The surface our binder covers is a patchwork of loops, short stretches of helix and strand edges on ferrous iron transport protein A from Saprospirales. It mixes greasy leucine side chains with a histidine and several charged groups. The binder is a nanobody, and the target sequence may be just one domain of the full protein.

Here is the target: MRLNNYSMHLLQLKKNESARIVDYLDKELASRLLTLGLLPETKLTYIRKAPFGGAHYIKFNGHAIALRENEALSIIIEKI

And here is the starting nanobody: QVQLQESGGGLVQAGGSLRLSCAASGRISSFNFMGWYRQAPGKERELVATITRDGDTVYADSVRGRFTIARDNAKNTVYLQMNSLNPEDTAVYYCNAYRPRTRRDPSQSYWGQGTQVTVSS

Predicted structure:
Amino acid sequence: MRLNNYSMHLLQLKKNESARIVDYLDKELASRLLTLGLLPETKLTYIRKAPFGGAHYIKFNGHAIALRENEALSIIIEKI
Amino acid sequence: QVQLQESGGGLVQAGGSLRLSCAASGRISSFNFMGWYRQAPGKERELVATITRDGDTVYADSVRGRFTIARDNAKNTVYLQMNSLNPEDTAVYYCNAYRPRTRRDPSQSYWGQGTQVTVSS
């Protein structure tokens, strides 16, 4: 199985694009996301970057979730 | 196994520049993601910059426009050019590489030992 052609950073997604989580570059930086259930194979949709900070908003299970910059930078995805 | 070795850290005055290097023992063309993290004493480790095998880059907001990540597959090395340094950039800088899963092997993440960057005012 070949995954590296489709693996990309979350932050390469455009607004309203959906993706599946592949893994995390640093699980310690992503620990809260793992606790929230944002595990490998979870689907998400990118909403937008906050205008004044490093936060990024995604949609997961029908809810908007704010990601801290460190968390967002650690997420590796495949576009759907 | 893959080993990563950082170099190029040191003491520099604010406004100055440094170029960090990360030499890998394995071919870096097999790593989909390579990047730099930093950690200051008492702070959370933060991701600074990443570069994909295809050359796409992502930067933390705090370094955008000042730092440039590049990879040289022929020299098996990733670089971080750091310009317009300020005291808030003081940290130990770590190189990281991510190897994607294959049919035979799980995905793997590799870390260097770190190199100290100190920016004096």
């Amino acid at each position: 199985m070949r995954l590296n052609n489709y693996s990309m950073h979350l932050l390469q997604l455009k607004k309203n694009e959906s993706a599946r989580i592949v893994d995390y570059l640093d699980k310690e930086l992503a620990s809260r996301l793992l606790t929230l259930g944002l595990l490998p194979e979870t689907k998400l949709t990118y909403i937008r970057k906050a205008p004044f900070g490093g936060a990024h908003y995604i949609k997961f299970n029908g809810h908007a979730i704010a990601l801290r910059e460190n968390e967002a930078l650690s997420i590796i995805i495949e576009k759907i | 196994q893959v080993q990563l070795q950082e170099s190029g850290g040191g003491l520099v005055q604010a406004g100055g520049s440094l170029r960090l290097s990360c030499a890998a023992s394995g071919r870096i063309s097999s790593f989909n993601f390579m990047g730099w993290y930093r950690q200051a004493p008492g702070k959370e480790r933060e991701l600074v910059a990443t570069i994909t095998r295809d050359g796409d880059t992502v930067y933390a907001d705090s370094v955008r426009g000042r730092f440039t990540i590049a990879r040289d597959n022929a020299k098996n090395t990733v670089y971080l050019q750091m310009n317009s340094l300020n005291p808030e950039d003081t940290a130990v800088y770590y190189c990281n590489a991510y190897r994607p899963r294959t049919r035979r092997d799980p995905s793997q993440s590799y870390w260097g030992q770190g190199t100290q960057v100190t920016v004096s005012s």

Every structure and every verdict on binding here comes from computation, with nothing measured. Residues are numbered straight along each chain, without an antibody numbering scheme.

At the outset, the nanobody's Phe33, in CDR1, lies against the target's Ser7, Met8, His9 and Ile76. CDR2 meets the target around His9, Leu11 and Gln12, and CDR3 reaches Asp23 and Leu25. The framework joins in too: its Arg45 and Asp61 form salt bridges with the target's Asp26 and Lys49, and the backbone at Arg45 and Leu47 is hydrogen-bonded to the target's Asn70. Each trial makes one mutation in the nanobody and is compared with the working design, meaning the best one so far.

We begin in CDR2 with Thr50 to Tyr. The threonine rests against the target's His9 and forms a hydrogen bond with it. The predicted binding call is that it weakens. The tyrosine gives up His9 and lies against the target's Leu25, while the nanobody's Leu47 picks up the target's Ser74. A small hydroxyl side chain probably fits beside the histidine in a way that a long aromatic one cannot. We keep the threonine.

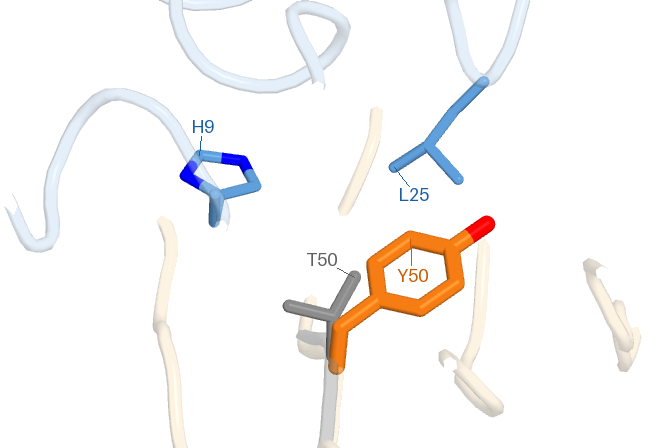
Thr50 to Tyr near the target's His9 and Leu25, with the old side chain in gray, the new one in orange and target residues in blue. These views use one predicted model apiece and draw its polar contacts as dashes; the text follows the consensus of the predictions, so the two can differ.

The next trial is Thr102 to Ile, in CDR3, where the threonine has no lasting contact with the target. Against the working design, this variant loses heavily on predicted affinity. The model can no longer place the nanobody with confidence. No lost threonine contact explains that, though removing a hydroxyl might change how the loop arranges itself. Thr102 stays.

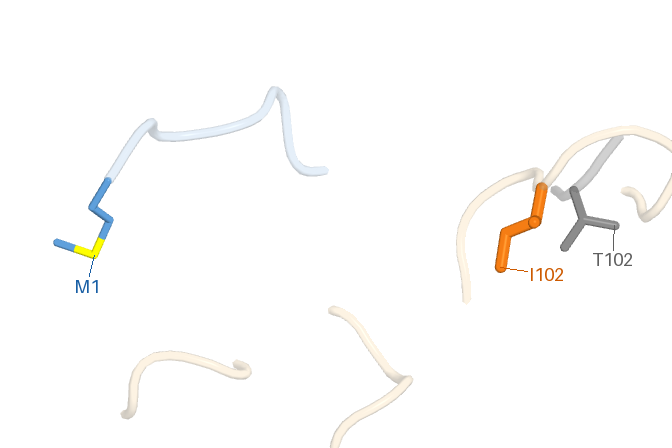
Thr102 to Ile, shown with the target's Met1.

Now take Ser30 to Ile, in CDR1. This serine also makes no consistent contact with the target. The computed outcome for engagement of the target is an improvement. The isoleucine has no regular partner on the target either, so the contacts leave the gain unexplained. A branched side chain may help settle the loop that carries Phe33, but that is a guess. Ile30 enters the working design.

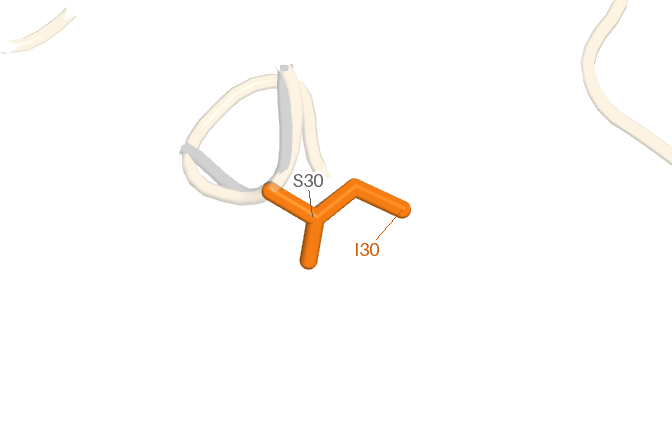
Ser30 to Ile, with no target residue near enough to be drawn.

Two residues along, we have Asn32 to Ala. The asparagine just brushes the target's Ser7. What this variant does to predicted binding is reduce it sharply. The alanine settles against Ser7, but the whole nanobody shifts. Its Thr50 gains contact with the target's His9 and its Ser107 bonds to the target's Asp23, while the framework's backbone hydrogen bonds to Asn70 disappear, as does the bond from the nanobody's Asp56 to the target's Gln12. The asparagine seems to matter for how the binder sits, so it remains.

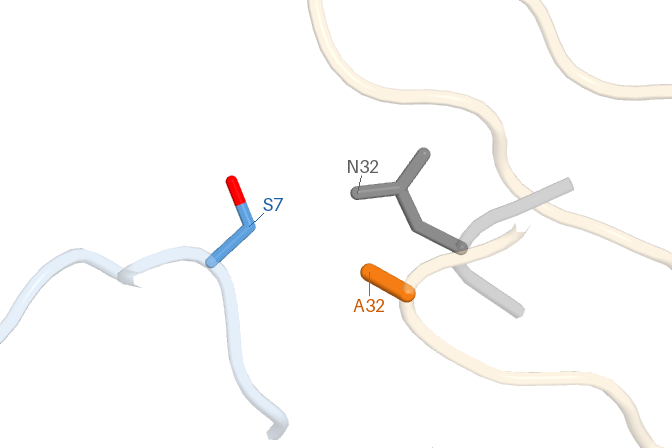
Asn32 to Ala beside the target's Ser7.

Back in CDR3, the mutation is Pro100 to Val. The proline only grazes the target's Ser7 and Val22. Here the call is improved binding in the model. The valine touches the same residues just as lightly, so no new contact accounts for it. Proline restricts the backbone and has no amide hydrogen to donate, and replacing it may let the loop take a more suitable shape. We carry Val100 forward alongside Ile30.

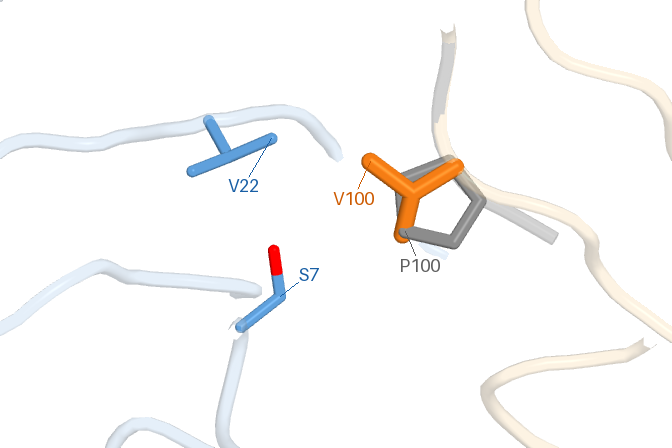
Pro100 to Val with the target's Ser7 and Val22.

Next comes Tyr98 to Arg, also in CDR3. The tyrosine forms a hydrogen bond with the target's Asp23 and sits against Asp23, Leu25 and Ile76. Set against the working design, the arginine variant loses by a wide margin on predicted affinity.

Its new contacts look attractive: a salt bridge with Asp23, hydrogen bonds to the target's backbone at Tyr24 and Leu25, and continued contact with Leu25. The nanobody's Arg99 and Arg101 also reach the target's Met1, and its Ser107 bonds to Asp23. But position 98 no longer touches Ile76, and the framework again loses its backbone bonds to Asn70. Accommodating the long, charged side chain may come at the expense of that other part of the interface. We set it aside.

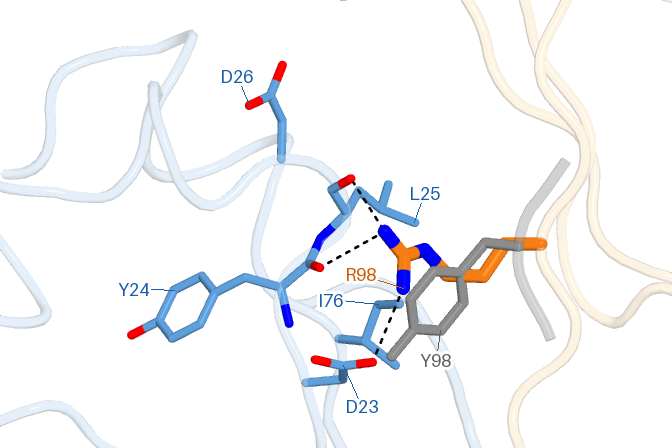
Tyr98 to Arg among the target's Asp23, Tyr24, Leu25, Asp26 and Ile76.

At the same position we try Tyr98 to His, starting again from the tyrosine that touches the target's Asp23, Leu25 and Ile76. For engagement of the target, the modelled outcome is a gain. Histidine keeps the hydrogen bond to Asp23 and the contact with Leu25, though it lets go of Ile76. Elsewhere, the nanobody's Thr50 recovers its hydrogen bond and contact with the target's His9, and its Arg101 meets the target's Val22. A compact polar ring appears to satisfy the aspartate while leaving the framework's bonds intact. His98 joins the working design.

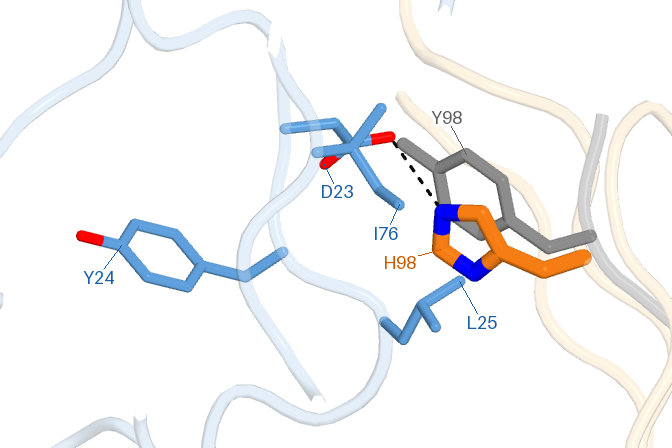
Tyr98 to His with the target's Asp23, Tyr24, Leu25 and Ile76.

Further along CDR3 is Arg103 to Ser. The arginine has no persistent partner on the target. What this does to predicted binding is essentially nothing. The serine finds no partner either. The nanobody's Val100 gains the target's Ile76 and its Thr50 slips away from His9, with no net effect. The charge here seems dispensable, but with nothing gained we retain the arginine.

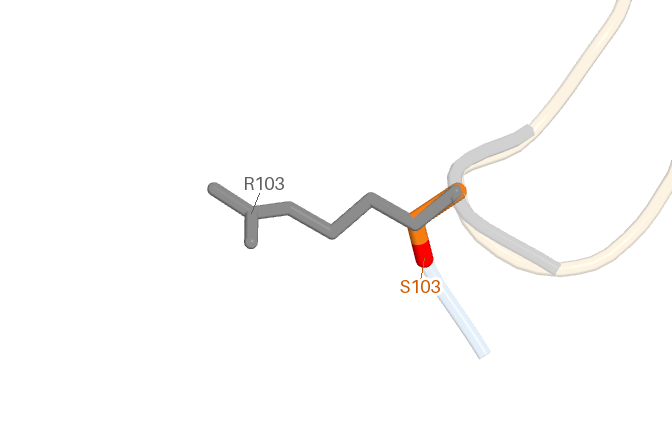
Arg103 to Ser, with no target residue close enough to appear.

We return to CDR2 for Thr57 to Ala. This threonine has no stable contact with the target. The computed binding call is unchanged. Alanine likewise stays clear, which suggests that this side chain contributes little to the interface. The working design stays as it is.

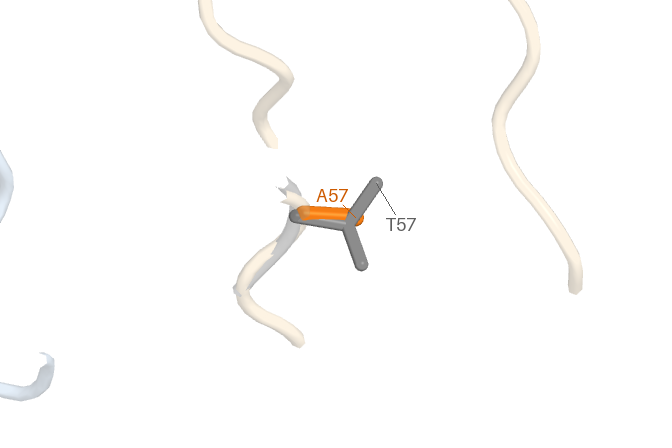
Thr57 to Ala, with no target residue within drawing range.

Its neighbor gives us Asp56 to Thr. By now the aspartate only skims the target's Gln12. Against the working design, the threonine variant ties on predicted affinity. Threonine makes fuller contact with Gln12, and the nanobody's Val100 leans on the target's Ser7. These additions are apparently too peripheral to matter, and we keep Asp56.

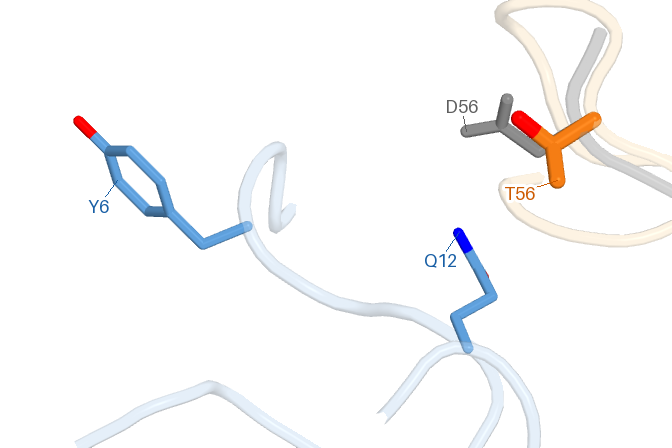
Asp56 to Thr near the target's Tyr6 and Gln12.

Now consider Ser107 to Thr, in CDR3, where the serine is in faint contact with the target's Asp23. The predicted outcome for engagement is a large loss. The threonine presses against Asp23 and forms hydrogen bonds with it, including one involving backbone. Meanwhile the nanobody's His98 loses its own bond to Asp23 and turns to the backbone of the target's Leu25, and Thr50 parts from His9. A plausible reading is that the extra methyl group crowds this spot and lets threonine displace a better partner for the aspartate. Serine stays.

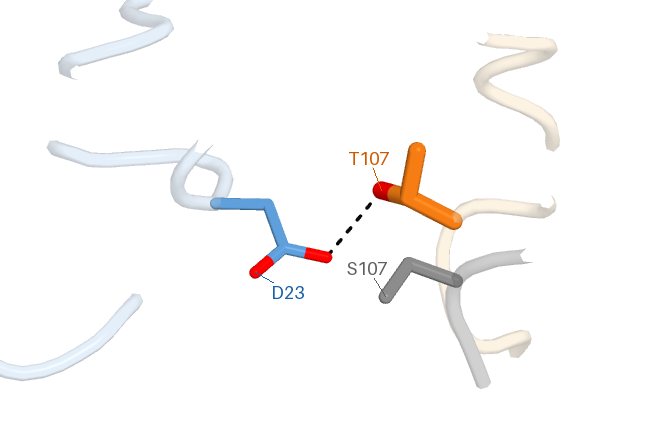
Ser107 to Thr next to the target's Asp23.

We move to CDR1 for Phe33 to Lys. In the working design, the phenyl ring spans the target's Ser7, Met8, His9, Leu25 and Ile76. The effect on modelled binding is to reduce it drastically. No reliable binding arrangement emerges, so we have no new contacts to read. A flexible chain with a charged tip is probably a poor replacement for a flat ring on this partly hydrophobic patch. Phenylalanine is retained.

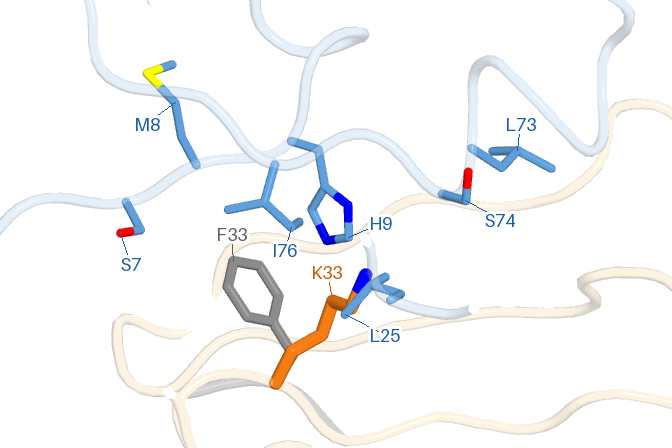
Phe33 to Lys, laid onto the earlier design's pose, with the target's Ser7, Met8, His9, Leu25, Leu73, Ser74 and Ile76.

At the far end of CDR3, we try Ser109 to Tyr. The serine makes glancing contact with the target's Leu25. The call on predicted binding is no change. The tyrosine lies against Leu25 and bonds to the backbone of the target's Tyr24. The nanobody's Tyr37 and Leu47 also engage Leu25, and its His98 draws closer to Asp23, but Thr50 loses His9. The gains and the loss may simply cancel, and Ser109 remains.

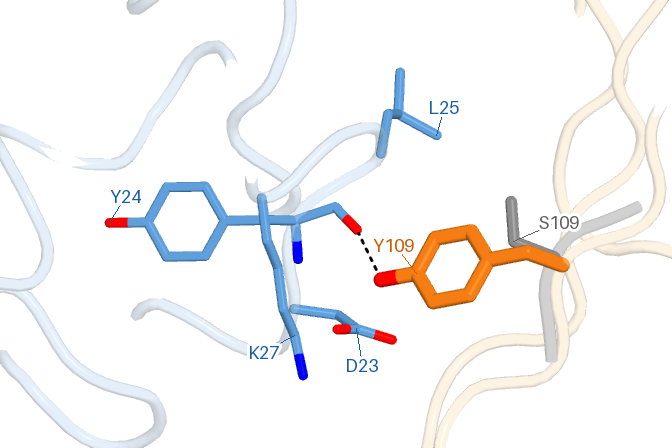
Ser109 to Tyr with the target's Asp23, Tyr24, Leu25 and Lys27.

Another trial in CDR2 is Asp54 to Tyr. The aspartate makes no regular contact with the target. Compared with the working design, this variant comes out level on computed affinity. The tyrosine reaches a hydrogen bond with the backbone of the target's Asn5, and the nanobody's Asp56 settles against Gln12. A bond at the rim probably earns little, since water can satisfy the same groups. We keep Asp54.

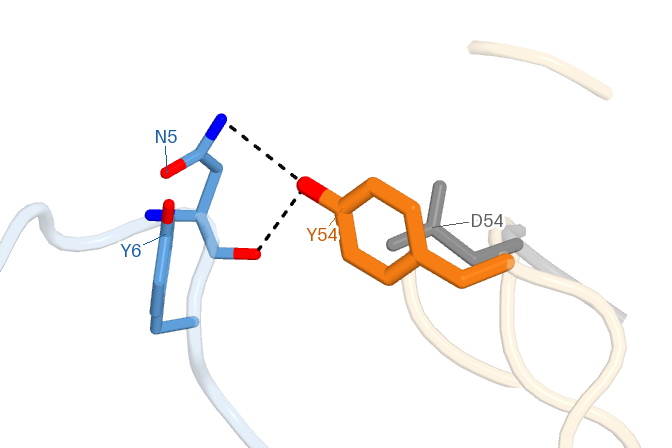
Asp54 to Tyr beside the target's Asn5 and Tyr6.

We revisit CDR1 with Phe33 to Tyr, changing the ring that covers the target's Ser7, Met8, His9, Leu25 and Ile76. The expected outcome for engagement is no real change. Tyrosine holds on to His9, Leu25 and Ile76 while releasing Ser7 and Met8, and the nanobody's Arg101 adds a hydrogen bond to the backbone of the target's Val22. The aromatic ring seems to be what counts, with the hydroxyl merely tolerated. Phe33 stays.

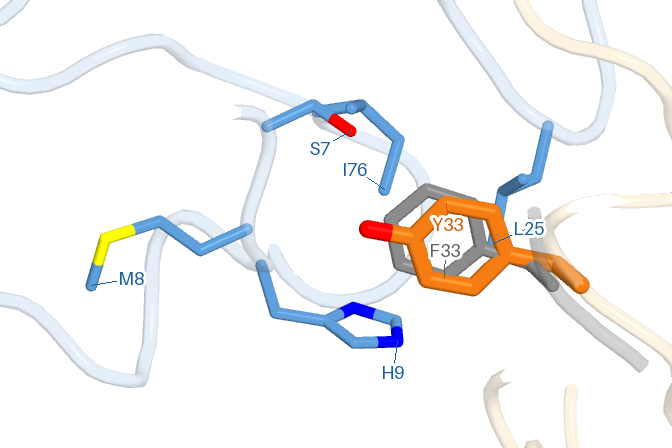
Phe33 to Tyr among the target's Ser7, Met8, His9, Leu25 and Ile76.

Then there is Phe33 to Leu, replacing the same phenyl ring on the same patch. What leucine does to predicted binding is cut it severely. As with lysine, the model finds no convincing placement for the nanobody. Taken together, the variants here suggest that being hydrophobic is not enough, and that the site needs the breadth and flatness of an aromatic ring. We keep phenylalanine.

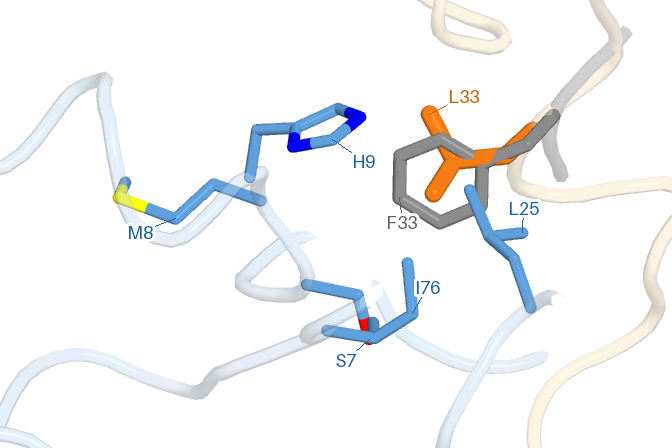
Phe33 to Leu with the target's Ser7, Met8, His9, Leu25 and Ile76.

That leaves the best design overall, which carries Ser30 to Ile, Pro100 to Val and Tyr98 to His. It is predicted to bind far better than the starting nanobody, and its interface is modelled with confidence.

Its sequence is: QVQLQESGGGLVQAGGSLRLSCAASGRISIFNFMGWYRQAPGKERELVATITRDGDTVYADSVRGRFTIARDNAKNTVYLQMNSLNPEDTAVYYCNAHRVRTRRDPSQSYWGQGTQVTVSS

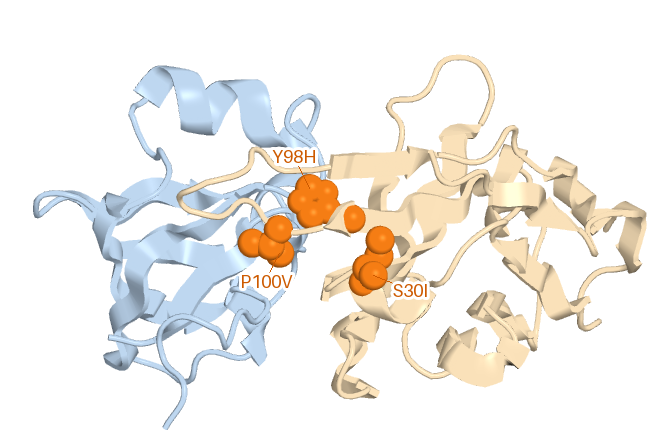
The whole final complex, with the target in pale blue, the nanobody in pale orange and the side chains that differ from the start as orange spheres.

So what does this target want from a binder? The predictions favor an aromatic ring at nanobody position 33, phenylalanine or tyrosine, over the target's His9, Leu25 and Ile76. At 98 they favor a compact ring that can bond to the target's Asp23 while touching Leu25, with histidine ahead of tyrosine. They prefer small hydroxyl side chains nearby: threonine at 50, beside the target's His9, and serine at 107, where it seems to leave Asp23 available to His98.

In the final model, the nanobody's Val100 and Arg101 also rest on Asp23, and the framework supplies salt bridges from Glu44, Arg45 and Asp61 to the target's Arg68, Asp26 and Lys49. Those framework residues are untested, but their neighborhood looks worth preserving, since the backbone bonds to the target's Asn70 vanish in two of the large predicted losses. The models also favor Ile30, Asn32, Val100 and Thr102 in the nanobody, perhaps for their effect on loop shape, while the substitutions tried at 54, 56, 57, 103 and 109 make little difference.

The predictions argue against lysine or leucine at 33, alanine at 32, tyrosine at 50, arginine at 98, isoleucine at 102 and threonine at 107. On this surface, they give little reason to add a hydrogen bond or salt bridge if it costs the binder contacts it already has.